# Fitting a nanobody to a CAP domain

Covering a protein surface means displacing its water. Greasy side chains benefit, but polar groups lose their hydrogen bonds unless the newcomer supplies replacements. This site, on a CAP domain-containing protein from Xanthocytophaga, mixes both: a glutamine-rich helix, a largely hydrophobic strand, and loops carrying charges.

The target sequence: MFVANKMCIYSYLISGFVLTSFFMVGCQKEEKDVEDMRSMLTLVNTIRTAGCQCGSDWIPPAQELTWNDTLSIAADNHATDMSKREYFDHISPEGTSPIQRAQQVGYSGLYIGENIARGYSSMQRVIDDWKASESHCKTMMDTLYTEMGAGRSETYWVQEFGSR

The starting binder, a 118-residue nanobody: QVQLQESGGGLVQAGGSLRLSCAGSGRISSLYMIAWFRQAPGKEREFVSSIIWGSGDTVYRDSVKGRFTIARDNAANAVYLQMNSLKPEDTAVYYCAAADQELRKTYWGQGTQVTVSS

Here is the predicted structure of the unmutated complex.
Amino acid sequence: MFVANKMCIYSYLISGFVLTSFFMVGCQKEEKDVEDMRSMLTLVNTIRTAGCQCGSDWIPPAQELTWNDTLSIAADNHATDMSKREYFDHISPEGTSPIQRAQQVGYSGLYIGENIARGYSSMQRVIDDWKASESHCKTMMDTLYTEMGAGRSETYWVQEFGSR
Amino acid sequence: QVQLQESGGGLVQAGGSLRLSCAGSGRISSLYMIAWFRQAPGKEREFVSSIIWGSGDTVYRDSVKGRFTIARDNAANAVYLQMNSLKPEDTAVYYCAAADQELRKTYWGQGTQVTVSS
């Protein structure tokens, strides 16, 4: 199963003897696979429960986070905005902050942490680089937060952490 | 330590107005953000509105935007929520909360009941 543009409607058709063995996963209808951002929670919790060296500081194991759909909406909105308007900042061009964006979609907490990244096509790679960055690592490990959401648009990635 | 006290709740008919007040026992102007939340029976607590004390910047939940107005009053050491065009779905206990960014602590009030009859 894979997706592509209109032209890959599936000219992959394989005949003859080999094709029956494999059903060649040809071009499909043009439909993008939706990446399950809930996988981000699993990766973050693996880091949290193991403890993490964040720069020069060892951060001991922290409690697992739970998924929050409202934080995920806020994360997706910001990732989409950054990719569409081609900027990379915690603060939008209108001056909105991570906490204000979460509140606009109804998040019921008053503390937000945010990690952003640009230029990645792999969730594992973005997690590895956040882990290797002292400030981003410390955000993922912060015991203030009890829940998270995440979002992606093109190569832009956003994590939103919160407590209620 | 800051203690918050809500007042102004009550029973009102749909279309009516109420003004909630959140007064602090200490200087709430030293806090980063003051916010209103509400919780109806059997539902999760939800955000209503917030104000950053220093800048005066406000945020509203979409369902109350245009009907509710949050305002600060430095002299009264208080924050208000003016609620106009009230609907039965606005019925809830309303809580004031304040974020102390330095201590990373939230102070909560006791809540005030708002009941909107149809």

Residues are numbered sequentially along each chain, with no antibody numbering scheme. Every structure and every shift in binding here is a computational prediction, unconfirmed by measurement.

At the outset, binder M33, F47, S50 and V59 meet the target's helix around Q103. Binder F37 and the third binding loop, CDR3, lie against the strand at target L110 and Y111. Each mutant is compared with the parent sequence, meaning the best design so far.

## A99F, D100N and Q101R

With A99F, D100N and Q101R in CDR3, is binding tightened or loosened? Greatly loosened, by the look of the prediction.

In the parent, binder A99 rests on target L110 and Y111, D100 makes a backbone hydrogen bond to that tyrosine, and Q101 grazes it. The mutant has no reliable modelled pose. Phenylalanine and arginine may crowd the strand, though neither is tested alone.

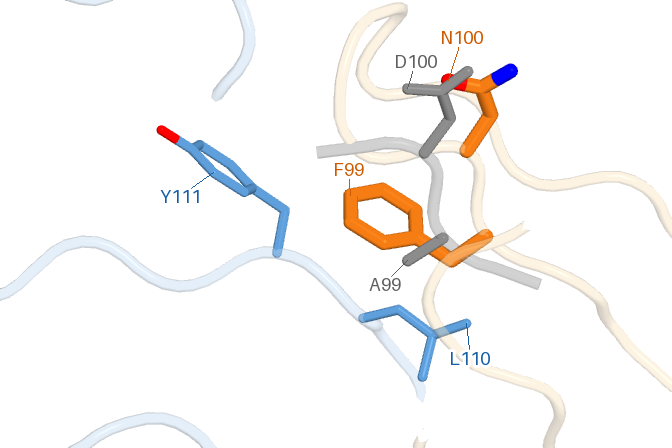
Binder A99F and D100N beside target L110 and Y111, with old side chains in gray, new ones in orange and target residues in blue. Throughout, dashed lines are the polar contacts of just the one model drawn; some don't hold up in repeat predictions, and the text doesn't count them.

## V59P, D100E and R104P

If I introduce V59P, D100E and R104P, does binding go down? Yes, it is predicted to drop sharply.

Binder V59, in CDR2, normally sits against target Q100, Q103 and Q104. In CDR3, binder R104 forms a salt bridge with target D142 and leans on L144. No convincing complex emerges. Proline cannot replace that charge, and two prolines could distort the backbone, obscuring any effect of D100E.

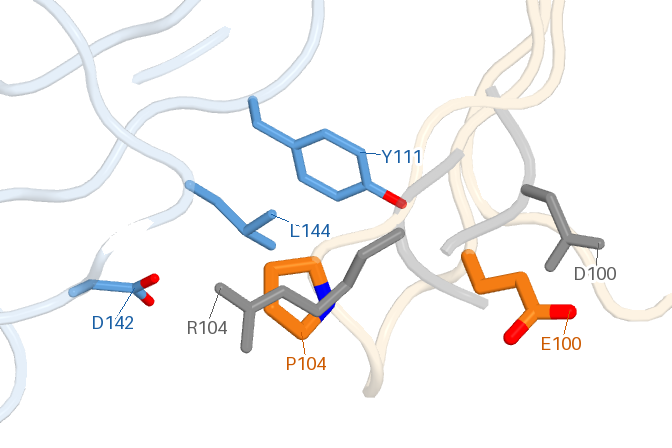
Binder R104P and D100E near target Y111, D142 and L144.

## A35P and K105G

Would one expect the A35P, K105G mutant to bind less well than the parent sequence? Yes, far weaker binding is expected.

Binder A35, in CDR1, only brushes target L110, while K105 in CDR3 has a backbone hydrogen bond with target Y111. The mutant's placement is uncertain. Glycine may make the loop too flexible, or proline may disturb the nanobody's fold.

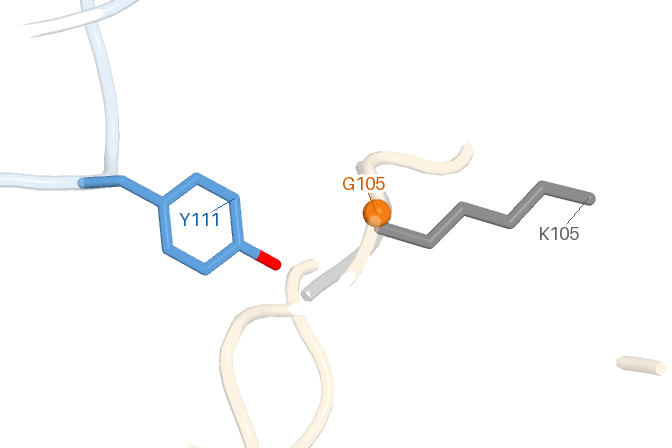
Binder K105G near target Y111, overlaid on the parent's pose.

## V59I and D100N

Do V59I and D100N tighten or loosen binding? Seemingly neither, in the model, so the parent stays.

Binder I59 covers the same three target glutamines as valine did. N100 gives up the backbone hydrogen bond to target Y111, but binder Q101 now packs against that tyrosine and T106 hydrogen-bonds to it. The gains and losses may simply cancel.

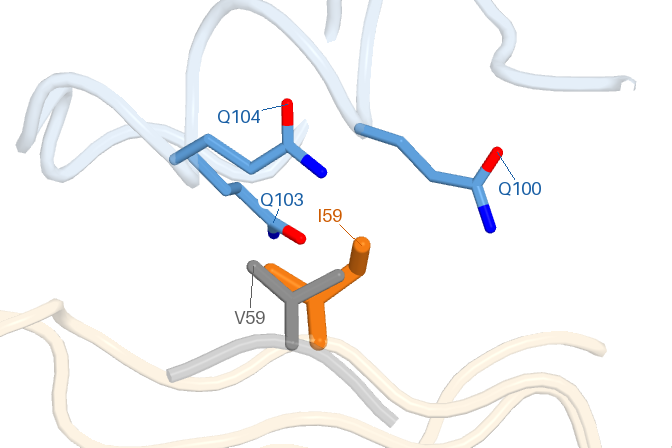
Binder V59I against target Q100, Q103 and Q104.

## D100F and R104W

If I put in D100F and R104W, does binding fall? Yes, steeply, according to the prediction.

Two charged CDR3 residues become large aromatics, and no dependable pose is found. Tryptophan might cover target L144, but it cannot reproduce arginine's salt bridge with D142. Phenylalanine could also unsettle the backbone where binder D100 met target Y111.

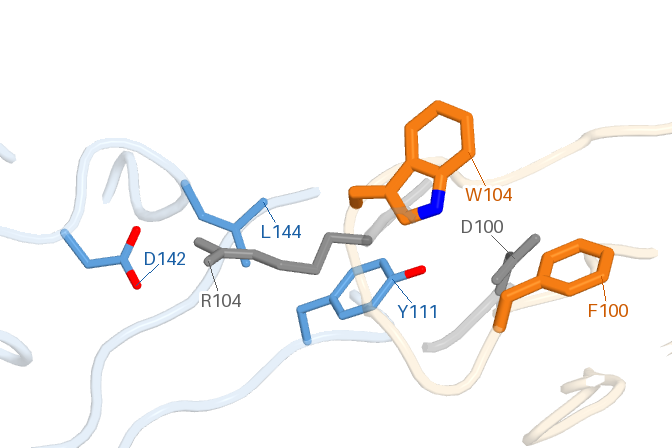
Binder R104W and D100F near target Y111, D142 and L144, overlaid on the parent's pose.

## A97F, A98E and D100V

Is the A97F, A98E, D100V mutant expected to bind less well than the parent? Yes, much weaker binding is predicted.

The binder's two alanines, at the base of CDR3, make only glancing contact with target L110, and D100 bonds to Y111. The mutant settles into no clear pose. A light contact need not mean spare room, and a ring and a carboxylate may fit poorly here.

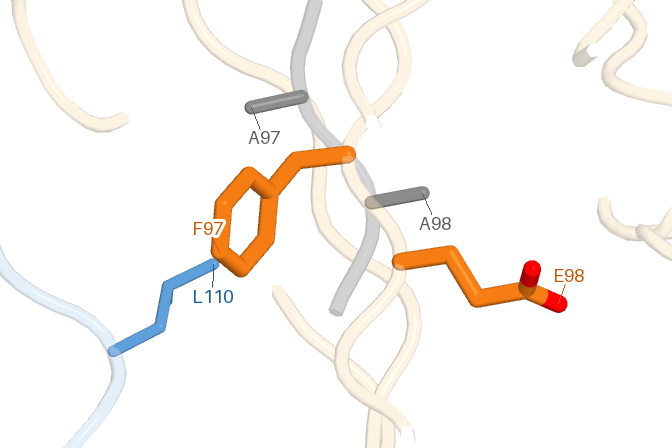
Binder A97F and A98E beside target L110.

## S29L and D100N

With S29L and D100N, is binding tightened or loosened? Tightened, by the look of the model, and this mutant becomes the parent sequence.

Binder position 29, in CDR1, has no lasting target contact before or after. N100 again loses the backbone bond to target Y111, and binder A99 slips off that ring as Q101 packs onto it. Binder M33 reaches target L110, and framework R45 gains a backbone hydrogen bond to target S108.

The interface seems to have resettled. D100N brought no gain alongside V59I, but neither substitution here is tested alone, so the credit stays with the pair.

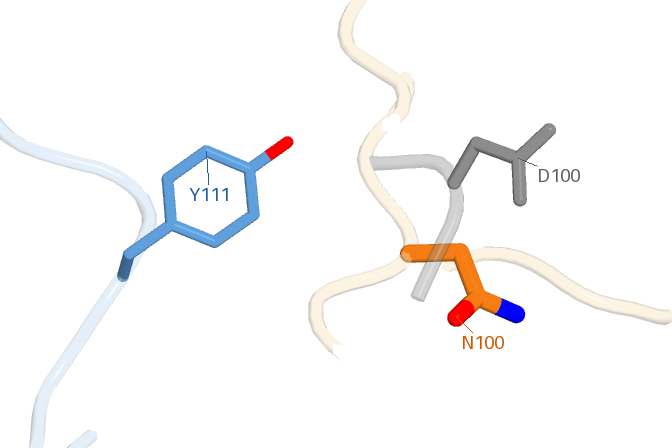
Binder D100N beside target Y111.

## A99L and E102D

If I make A99L and E102D in CDR3, does binding go down? Yes, the predicted drop is large.

Binder A99 was packed against target L110, and E102 had no persistent contact. Leucine looks a natural partner for another leucine, yet the mutant cannot be placed with confidence. The contacts do not explain why.

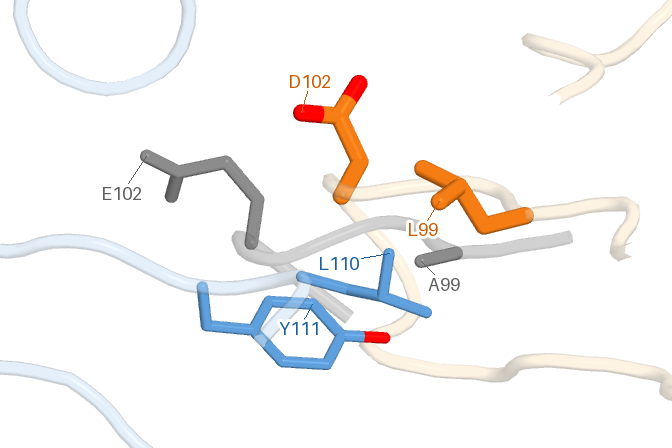
Binder A99L and E102D, with target L110 and Y111.

## M33Q and T106V

Is the M33Q, T106V mutant expected to bind less well than the parent? Yes, weaker binding is predicted.

Binder M33, in CDR1, packed against target I99 and L110, whereas glutamine only skims them and Q103. In CDR3, valine keeps threonine's shape but lacks its hydroxyl, so the hydrogen bond to target Y111 gives way to packing. Either loss could matter.

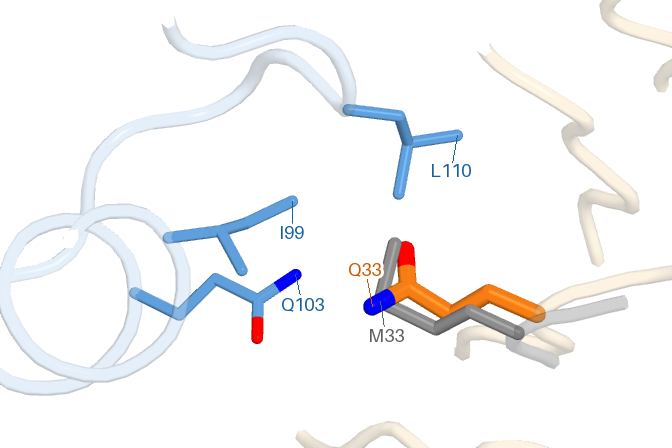
Binder M33Q near target I99, Q103 and L110.

## M33L and A35L

Is binding tightened or loosened by M33L and A35L in CDR1? Loosened a great deal, the model suggests.

Both positions stay hydrophobic, which ought to suit target I99 and L110, but no trustworthy pose results. Shape may be the trouble: leucine is branched where binder M33 was slender, and much larger than A35, which just reached L110.

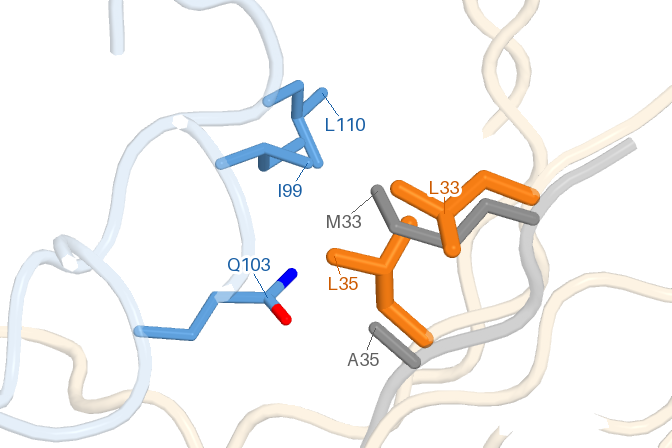
Binder M33L and A35L near target I99, Q103 and L110.

## V59S and T106I

If I introduce V59S and T106I, does binding suffer? Yes, it is computed to fall.

Binder S59 hydrogen-bonds to target Q103 but gives up valine's packing on Q100 and Q104. I106 rests on target Y111 without threonine's hydrogen bond. Binder A35 gains contact with target L110 as M33 loses it, and the bond from binder R45 to target S108 disappears. One new polar contact apparently cannot repay all this.

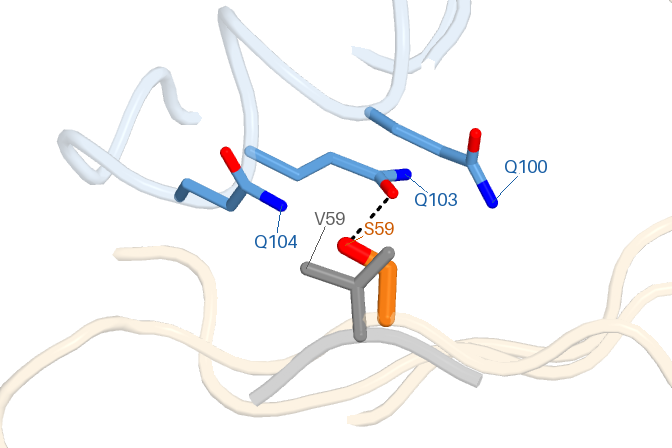
Binder V59S against target Q100, Q103 and Q104.

## M33Q, S55D and T106V

Would one expect M33Q, S55D and T106V to bind less well than the parent? Yes, weaker binding is expected.

Binder Q33 now trades methionine's packing for a hydrogen bond to target Q103, a good match between two amides. But V106 again cannot bond to target Y111, and binder R45 lets go of target S108. Position 55, in CDR2, has no steady contact either way.

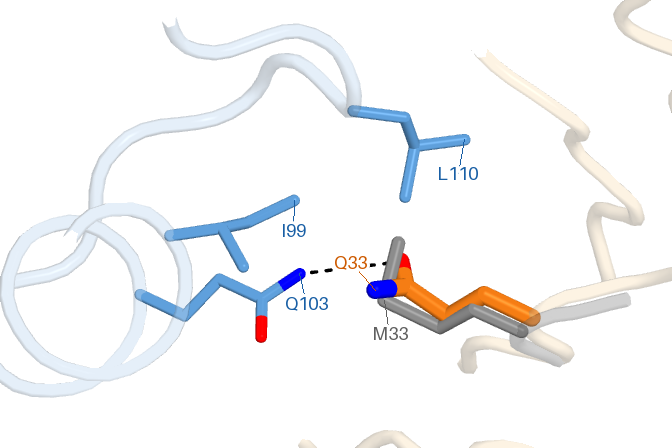
Binder M33Q with target I99, Q103 and L110.

## M33Q, E102D and T106V

With M33Q, E102D and T106V, is binding tightened or loosened? Loosened, going by the model.

Once more, binder Q33 bonds to target Q103, V106 merely packs on Y111, and the R45 bond is lost. Binder D102 stays clear of the target, and the complex holds together, so E102D does not always abolish the pose. Every mutant carrying M33Q so far also carries T106V, leaving their effects entangled.

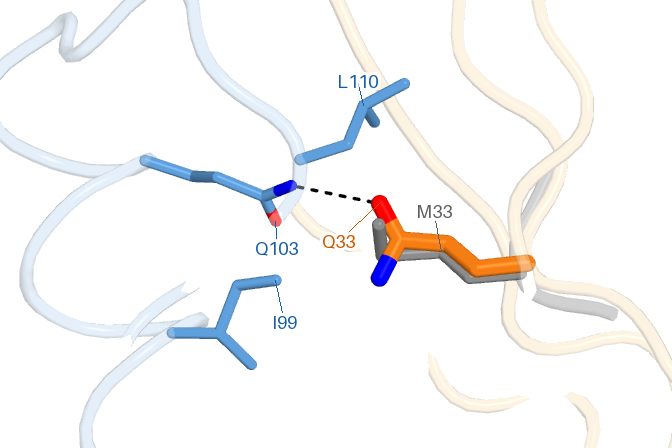
Binder M33Q beside target I99, Q103 and L110.

## L31N, M33Q and A99L

If I introduce L31N, M33Q and A99L, does binding go down? No, it is predicted to rise substantially, and this mutant becomes the parent sequence.

Binder Q33 hydrogen-bonds to target Q103, this time with T106 intact, and L99 offers target L110 a larger hydrophobic partner than alanine. Binder Q101 leaves target L144, packs on I99 and bonds to the backbone of L110. Binder F47 gains contact with target S108, while R45 loses its bond there. Position 31, in CDR1, makes no stable contact as either residue.

This casts suspicion on T106V in the earlier M33Q mutants. It also shows that the outcome with A99L depends on the accompanying substitutions. None of the three can take the credit alone.

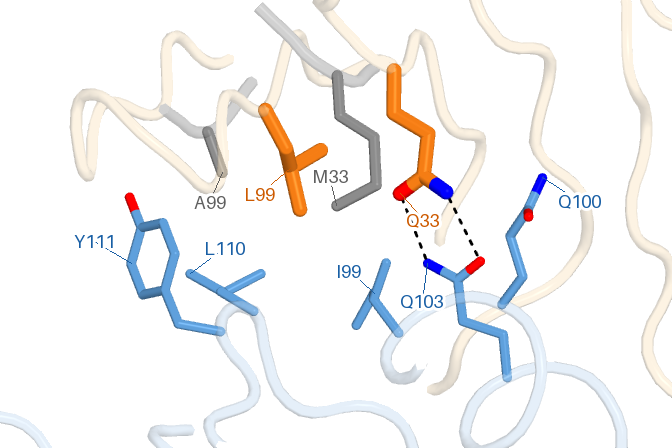
Binder M33Q and A99L among target I99, Q100, Q103, L110 and Y111.

## S50G, N100S and Q101H

Is weaker binding predicted after S50G, N100S and Q101H? Yes, the modelled loss is severe.

Glycine removes the CDR2 hydroxyl that bonded to target Q103. Binder N100 hardly met the target, but Q101 packed on I99 and Y111 and bonded to the backbone of L110 and I112. With no credible pose to inspect, I can only infer that histidine's rigid ring may not reproduce that reach.

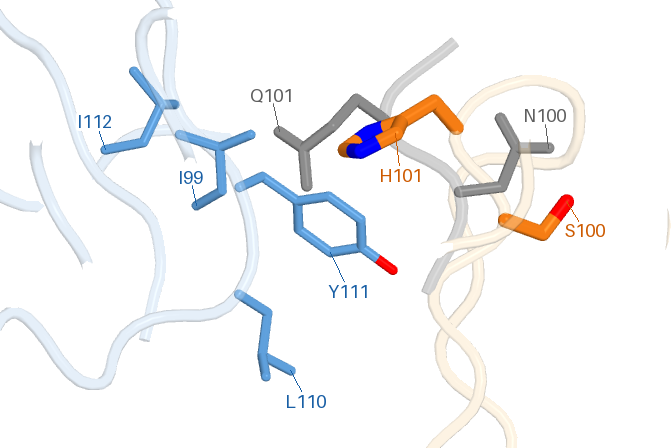
Binder Q101H and N100S near target I99, L110, Y111 and I112, overlaid on the parent's pose.

## L99N and R104Y

Do L99N and R104Y tighten or loosen binding? They loosen it markedly, by the look of the prediction.

The model finds no secure arrangement. Asparagine puts a polar amide where binder L99 covered target L110. Binder R104 had a backbone bond to target Y111, packing on L144 and a salt bridge with D142, and tyrosine cannot supply the charge. Both substitutions plausibly hurt.

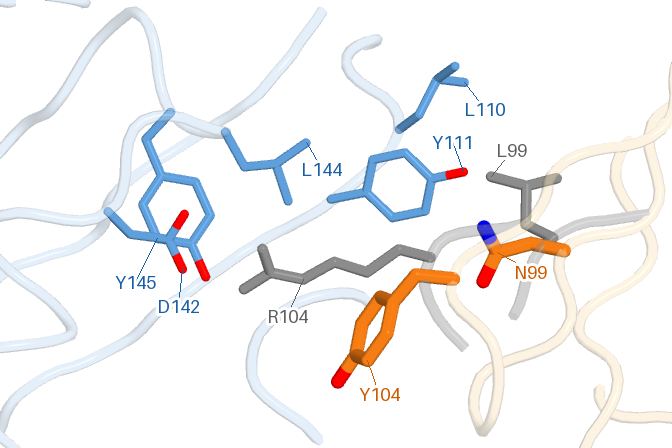
Binder R104Y and L99N near target L110, Y111, D142, L144 and Y145, overlaid on the parent's pose.

## What this target wants

The best design carries S29L, L31N, M33Q, A99L and D100N. It is predicted to bind far better than the starting nanobody, with a confidently modelled interface.

Its sequence: QVQLQESGGGLVQAGGSLRLSCAGSGRILSNYQIAWFRQAPGKEREFVSSIIWGSGDTVYRDSVKGRFTIARDNAANAVYLQMNSLKPEDTAVYYCAALNQELRKTYWGQGTQVTVSS

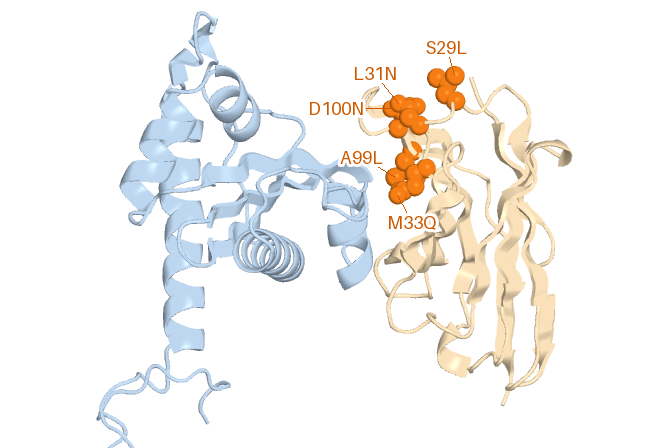
The final complex, with the target in pale blue, the binder in pale orange and side chains that differ from the start as orange spheres.

Along the target's helix, the predictions favor hydrogen-bonding partners for Q103, here binder Q33 and S50, with F47 packed alongside and a branched hydrophobic residue at 59. On the strand, they favor covering target L110 with binder F37, L99 and W108. Binder Q101 satisfies the strand's backbone, while positions 104 to 106 bond to target Y111, helped by threonine's hydroxyl. In the loops, opposite charges pair up: binder R104 with target D142, and binder E44 with target R164.

The predictions argue against replacing binder R104 or T106, inserting prolines, or adding bulk at 35, 97 and 98. Since substitutions always come in groups here, those warnings are inferences, and each is best judged together with its neighbors.